The target is a bacterial mechanosensitive ion channel, possibly a single domain of it.

Target sequence: MSHRRLKETIGVRYNDFGVVEPIVADIRAMLATHDGIDTTQTLIVNFNAFVPSSLDIMVYTFTKTTVWVTFHEIKQDVLLRIGRIVESHGAEIAFPTQTVYLAQPEEPPEAMRPAAAPPAAR

Starting nanobody, numbered sequentially along the chain: QVQLVESGGGLVQAGGSLRLSCAASGITIKDLVLAWYRQDPGKQRALVARIYPSGSTKYDDSVKGRFTISRDNAKNTVHLQMNSLKPEDTAVYYCNAYDFGKDRDYWGQGTQVTVSS

In silico complex, binder last:
């Protein structure tokens, strides 16, 4: 290829759903002005999945460089800027989570026990 | 050549209102983070209000509910509507534009706001 593809998935916490849309828009704006990014090529930034522990944002763009070492420098720079954008909205990168239901020692209610724990959600 | 030019400052009585404007030239603000900062004598500039390309805003706690930042990408301008002004709002106010992609700040010359009791 004449360009190197940068494709990343950025996961933010479910608690941060209210700021996903502005985070996506601000990442797109950052890439639009980034000197290492070839904005004449495909540039996609979208929220695209609810996964078990995160709200996933796809970032798909191309660097101007074809040099492997320089590509990784640009990739790191882009990832650091994405992190700052996430933090600027009060959001956090997601980490694995579980929802735990604790049973109480008393007479069992007939209809109160789920057959399985629901997926983690807040 | 990038230039940010503030206007709308001046003298106002406590409880009054001002609208600060900042016109950008040599740069398009659409993809930039825009902000108003204030500077008190002998201190560093402090954030008053910020508006992101997304339209999301942040305010210093002391101005929440009184000040409103807005952007007009078509006119390449950013504004600060300052209501219910207090003497402690007296400062030089600076327009700032920040480019996340280039990690570069642009600053205006500042405009004086003076609130008399």

The structures and the effect of each sequence change are computed, not measured.

Q: If the S56I variant were made, would it be expected to lose grip on the target?

A: Yes, its predicted grip loosens sharply. The binder's S56, in CDR2, only grazes target P22 and H89, and with isoleucine the binder cannot be placed with confidence. A larger, branched hydrophobic side chain may fit poorly at this edge. The starting design remains the incumbent, the running best on which each variant is built.

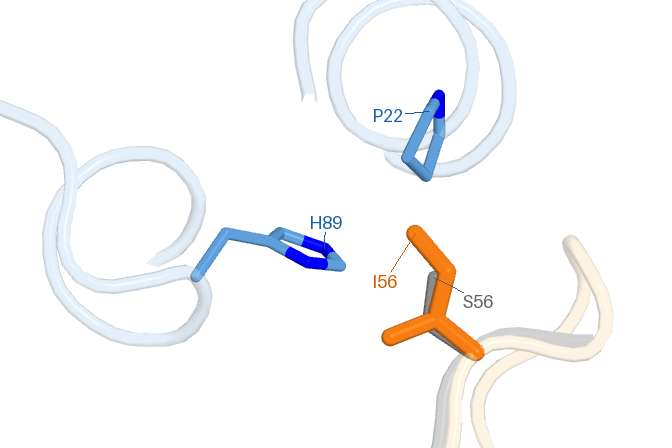
S56I laid onto the earlier pose, with the old side chain gray, the new one orange, and target P22 and H89 blue. In every panel, a dashed line is a polar contact in that particular model; the description keeps to bonds found in a majority of the models.

Q: Is S54T likely to strengthen binding?

A: No, it is predicted to weaken it greatly. In CDR2, S54 rests against target P22 and hydrogen-bonds to target D26 through both backbone and side chain. Threonine keeps the hydroxyl, yet no reliable pose emerges, which suggests there is little room for its extra methyl group.

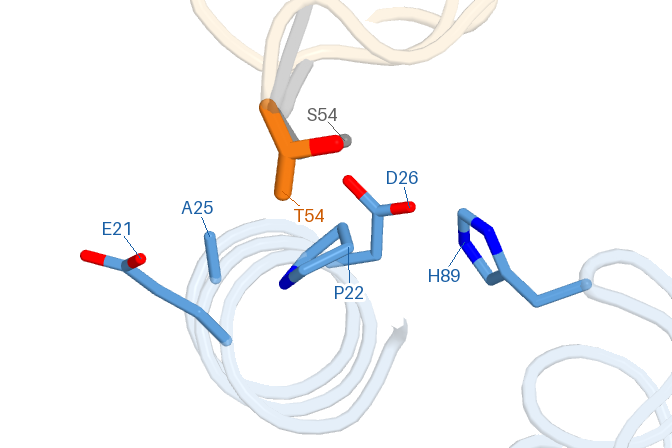
S54T overlaid on the earlier pose, near target P22, A25 and D26.

Q: Is predicted binding better after L32F, or not?

A: Not. It's far worse. The binder's L32, in CDR1, has no steady contact with the target, so lost contacts cannot explain why the variant's placement becomes uncertain. The larger ring might disturb the binder's own loops.

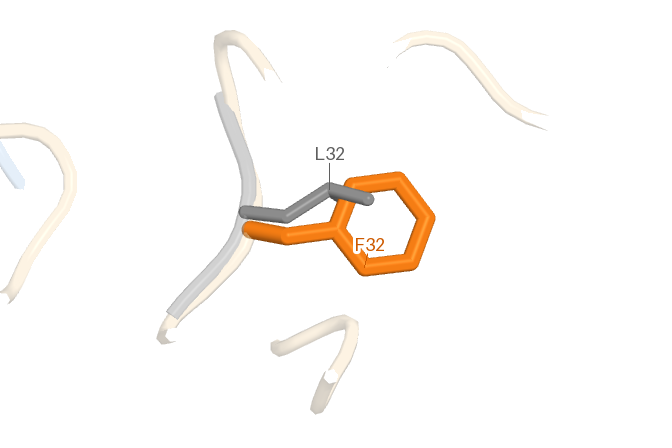
L32F, with no target residue close enough to be drawn.

Q: Where does the P53E variant stand relative to the incumbent in modelled binding?

A: Far behind. P53, in CDR2, sits against A29 on a target helix, while the glutamate variant finds no convincing pose. Giving up proline's rigidity may loosen the loop, and a negative charge near target D26 may add repulsion.

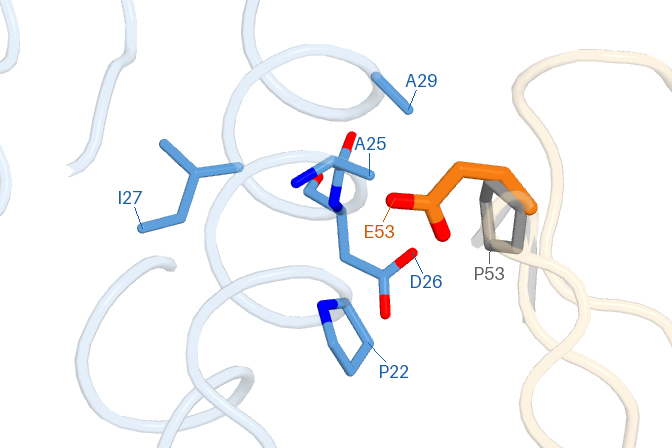
P53E superimposed on the earlier pose, with target A25, D26 and A29.

Q: Would the G101R variant be expected to lose grip on the target?

A: Yes, its computed grip is much looser. G101, in CDR3, makes a backbone hydrogen bond to target T33, and with arginine there is no dependable pose. Glycine lets a backbone approach closely and bend in unusual ways, and a long, charged side chain may prevent either.

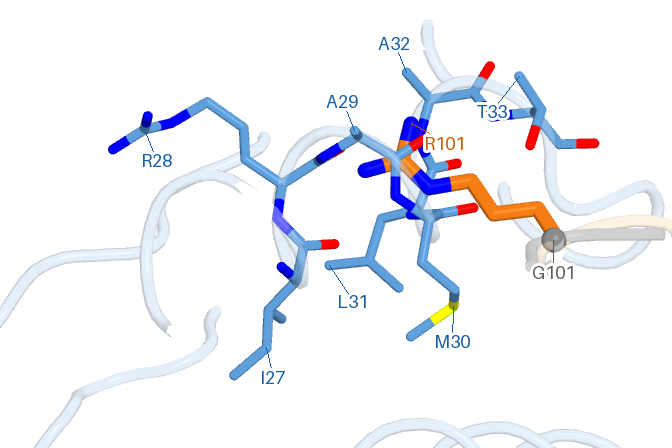
G101R laid onto the earlier pose, beside the target stretch from I27 to T33.

Q: Is D31N likely to strengthen binding?

A: Yes, the prediction is for stronger binding. The binder's D31, in CDR1, lies against target A29, and asparagine keeps that contact while also reaching target T33. The two side chains are nearly the same size, so a neutral amide probably suits this uncharged patch better than a carboxylate does. D31N is carried forward in the new incumbent.

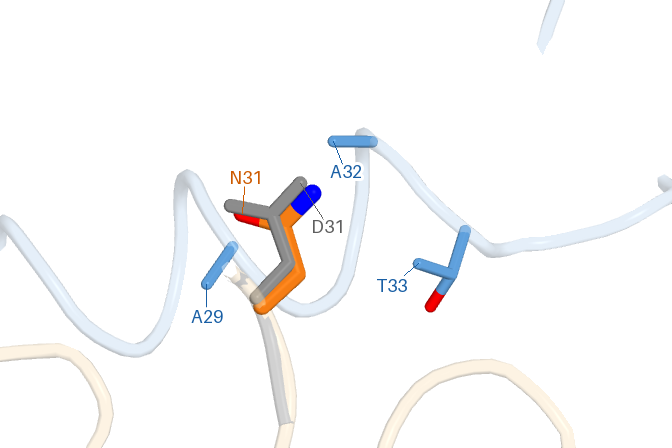
D31N with target A29, A32 and T33.

Q: Is computed binding better after D99H, or not?

A: Not. It's much worse. D99, in CDR3, presses against target T33 and hydrogen-bonds to it, whereas the histidine variant cannot be positioned reliably. A compact carboxylate is a good acceptor for a threonine hydroxyl, and the bulkier ring probably cannot reproduce that geometry.

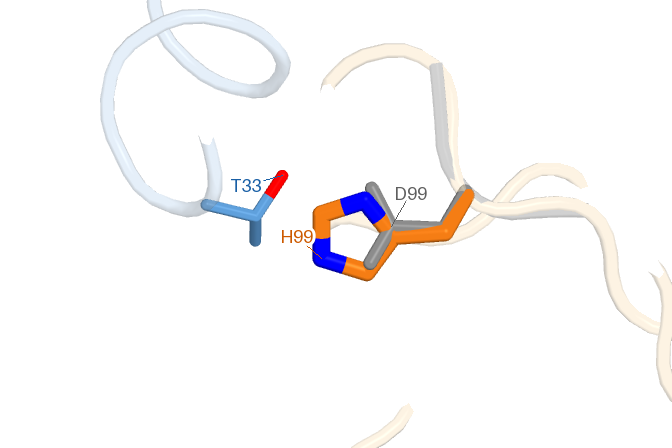
D99H overlaid on the earlier pose, next to target T33.

Q: Would you please tell me where G101L stands against the incumbent in predicted binding?

A: A long way behind. In this incumbent, the binder's G101 only brushes target M30, T33, H34 and R81. Leucine could in principle pair with the hydrophobic M30, but no trustworthy pose results. Light contact around a glycine need not mean there is space for a side chain.

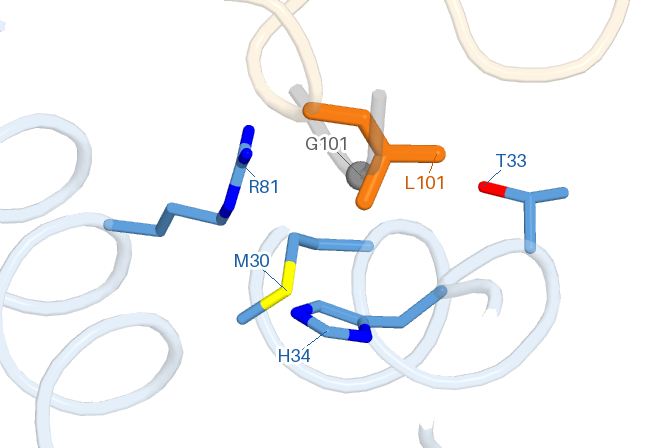
G101L among target M30, T33, H34 and R81.

Q: If the Y52S variant were made, would it be expected to lose grip?

A: No, its predicted grip stays about the same. Y52, in CDR2, lies against target D26, S88 and H89 and hydrogen-bonds to the backbone of S88. Serine gives up those contacts but forms a hydrogen bond to D26, while the binder's R50 takes over bonding to the S88 backbone. The gains seem to offset the losses, and the incumbent keeps its tyrosine.

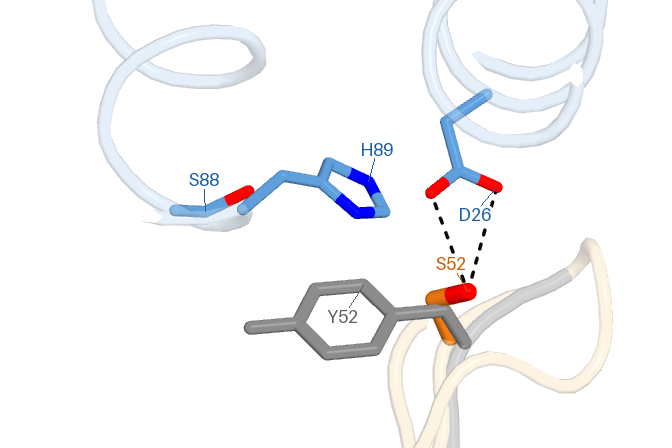
Y52S with target D26, S88 and H89.

Q: Is F100W likely to strengthen binding?

A: Yes, modelled binding improves. F100, in CDR3, nestles against target M30 and I85, with a backbone hydrogen bond to target R81. Tryptophan retains all of this and extends to target R84 and S88. Its larger ring system probably covers this hydrophobic patch between helices more fully. F100W joins D31N in the incumbent.

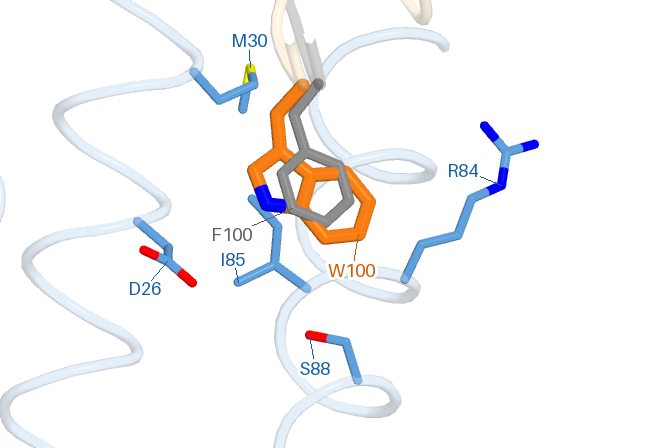
F100W with target D26, M30, R84, I85 and S88.

Q: Is predicted binding better after S54G, or not?

A: Not better; essentially unchanged. In the current incumbent, S54 simply leans on target P22. Glycine only skims target A25, while the binder's W100 gains contact with target D26. The serine hydroxyl appears dispensable, and together with S54T this suggests that small size matters more. The incumbent keeps S54.

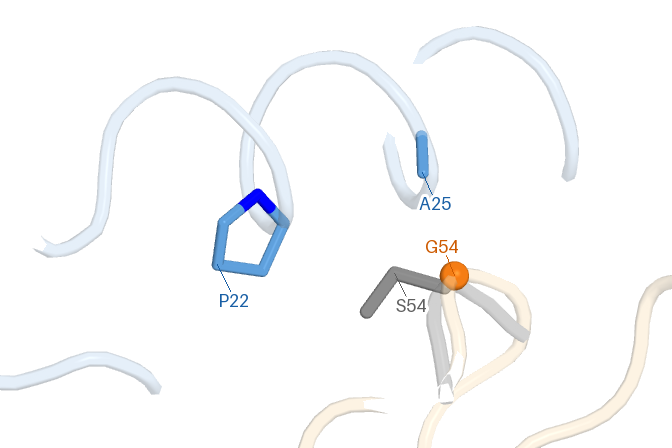
S54G beside target P22 and A25.

Q: Where does the G101A variant stand relative to the incumbent in computed binding?

A: Far behind. The backbone hydrogen bond from G101 to target T33 disappears, and alanine instead presses against target M30, T33 and H34, with a backbone hydrogen bond to target R81. Added contact is not necessarily a better fit: even a methyl group may push the loop out of its preferred shape.

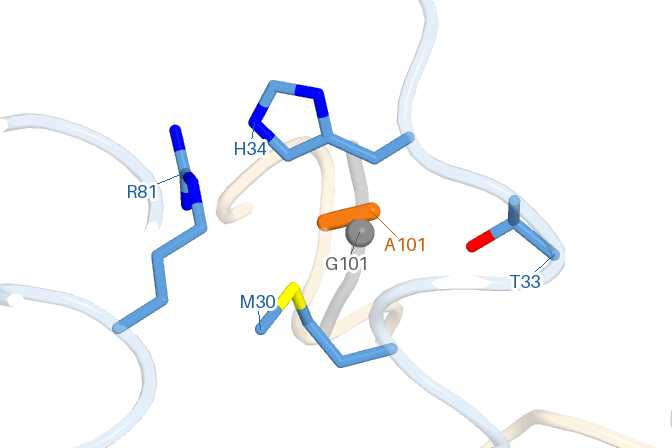
G101A with target M30, T33, H34 and R81.

Q: Would the G101S variant be expected to lose grip on the target?

A: Yes, its modelled grip loosens greatly. In place of glycine's backbone bond to target T33, serine makes the same contacts as alanine and adds hydrogen bonds to the backbone and side chain of T33. These contacts look favorable and do not explain the result. Crowding or backbone strain is again a plausible cause.

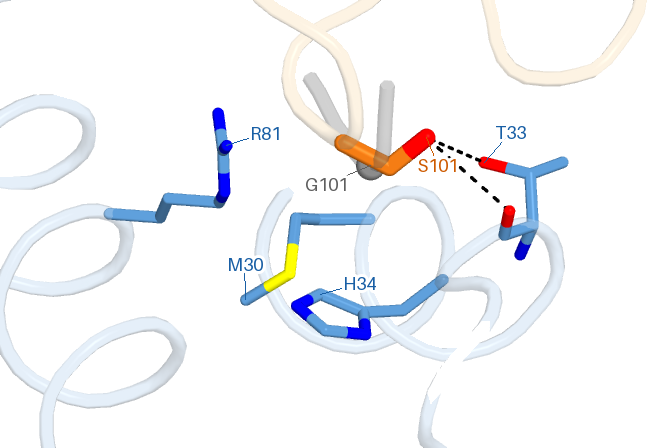
G101S alongside target M30, T33, H34 and R81.

Q: Is G101H likely to strengthen binding?

A: No, predicted binding is far weaker. The incumbent's glycine bonds through its backbone to target T33, while histidine leaves the binder without a settled pose. Small, large, polar and hydrophobic replacements all fare badly, which points to a need for glycine itself.

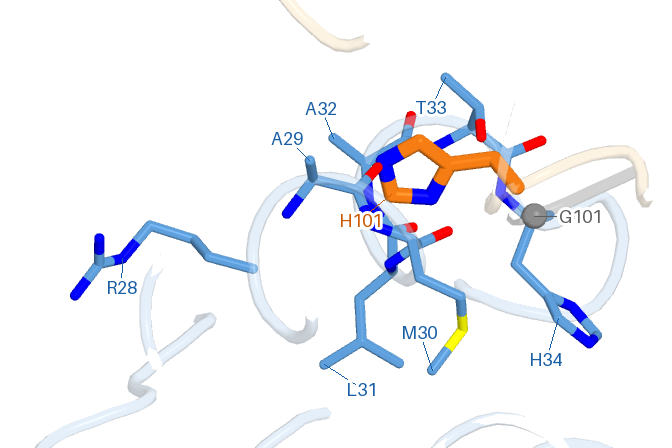
G101H laid onto the earlier pose, along target residues R28 to H34.

Q: Is modelled binding better after S54Y, or not?

A: Not. It's far worse. The binder's serine fits against target P22, but with tyrosine no credible arrangement of the complex appears. A site that tolerates glycine and rejects threonine probably has no room for an aromatic ring.

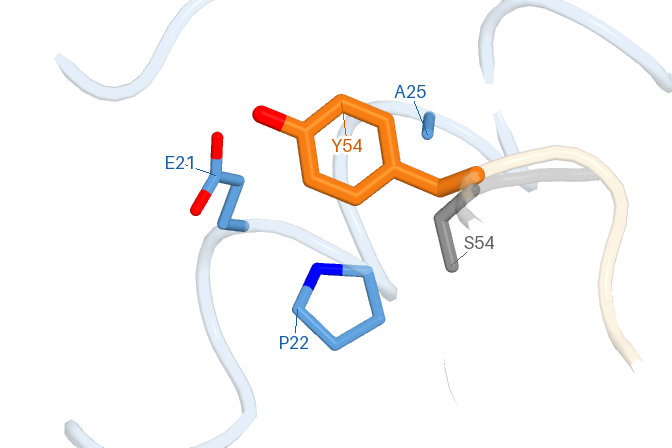
S54Y superimposed on the earlier pose, with target E21, P22 and A25.

Q: Would you please tell me where K102A stands against the incumbent in predicted binding?

A: About level. K102, in CDR3, forms a salt bridge with target D35 and a hydrogen bond to the backbone of target T33. Alanine loses both and scarcely reaches T33, and the binder's Y52 also loses its packing against target D26. The lysine's bonds may bring little net benefit, as is common where water competes for charged groups. The incumbent keeps K102.

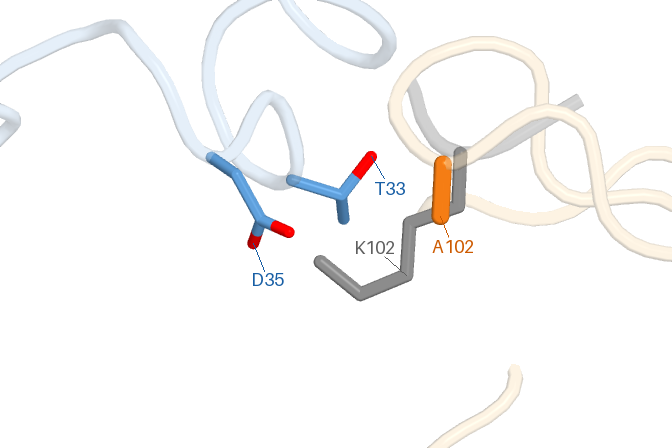
K102A with target T33 and D35.

Q: If the S54D variant were made, would it be expected to lose grip?

A: Yes, its predicted grip is far looser. Serine's contact with target P22 gives way to a salt bridge with target R28, the pose shifts, and the binder's W100 comes against target D26. Aspartate is larger than serine and brings a negative charge near target E21 and D26, so the new bridge may reflect a binder displaced from a better position.

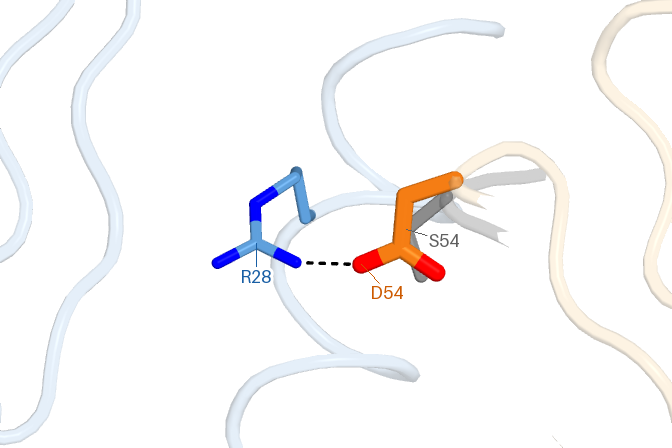
S54D with target R28, the old binder laid onto the new pose.

Q: Is W100Y likely to strengthen binding?

A: No, it is predicted to weaken it. Tyrosine keeps the contacts with target M30 and I85 and the backbone bond to target R81. It also touches and hydrogen-bonds to target D26, but gives up target R84 and S88. Tryptophan's broad surface seems to be worth more here than the added polar bond, and W100 stays.

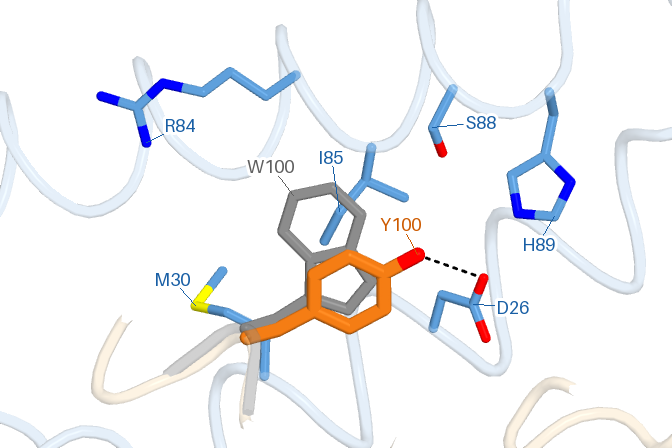
W100Y with target D26, M30, R84, I85, S88 and H89.

Q: Is predicted binding better after Y52M, or not?

A: Better, yes. The incumbent's Y52 lies against target D26 and H89. Methionine keeps only D26, and the binder's W100 loses its contact with target S88, so the contacts do not account for the gain. A slimmer, flexible side chain may simply settle more easily. Y52M is carried forward.

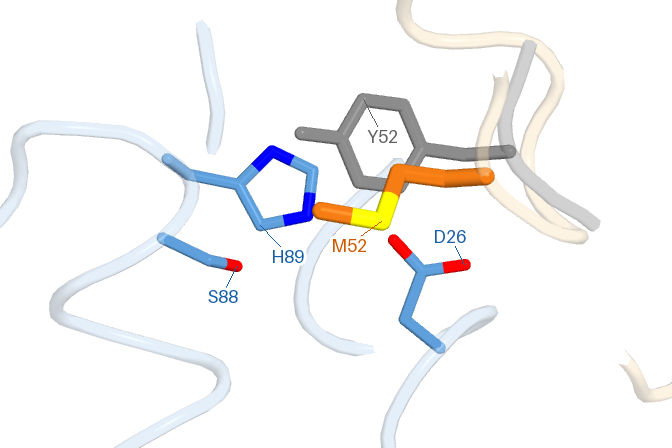
Y52M beside target D26, S88 and H89.

The best design overall combines D31N, Y52M and F100W. It is predicted to bind far better than the starting nanobody, and its interface is modelled with confidence.

Final sequence: QVQLVESGGGLVQAGGSLRLSCAASGITIKNLVLAWYRQDPGKQRALVARIMPSGSTKYDDSVKGRFTISRDNAKNTVHLQMNSLKPEDTAVYYCNAYDWGKDRDYWGQGTQVTVSS

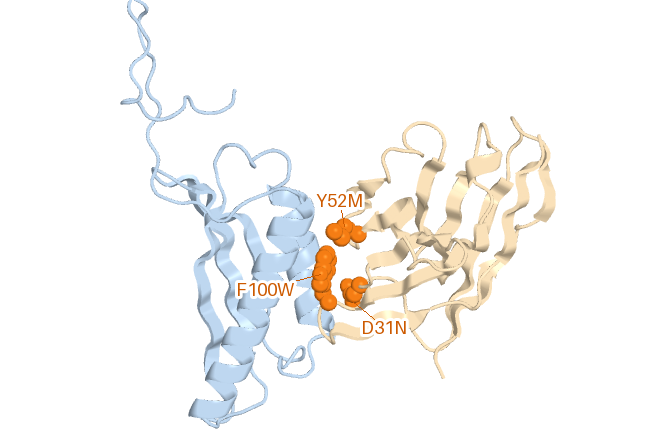
The whole final complex, with the target pale blue, the binder pale orange, and the side chains that differ from the start as orange spheres.

The predictions favor a binder that covers target M30 and I85 with a large aromatic side chain at position 100, where tryptophan does better than phenylalanine or tyrosine and the backbone bonds to target R81. Along target A29 and T33, they favor a neutral amide at binder position 31, proline at 53 and a hydrogen-bonding aspartate at 99. Near target P22 and D26, they favor a very small residue at binder position 54, either serine or glycine. Binder position 52 is more forgiving, with methionine ahead of tyrosine and serine about level with tyrosine. The binder's K102 reaches target D35, but that salt bridge appears optional.

The predictions most consistently disfavor replacing the binder's G101, even when the new side chain adds contacts. They also weigh against anything larger than serine at binder position 54, and against glutamate at 53, isoleucine at 56, histidine at 99 and phenylalanine at 32.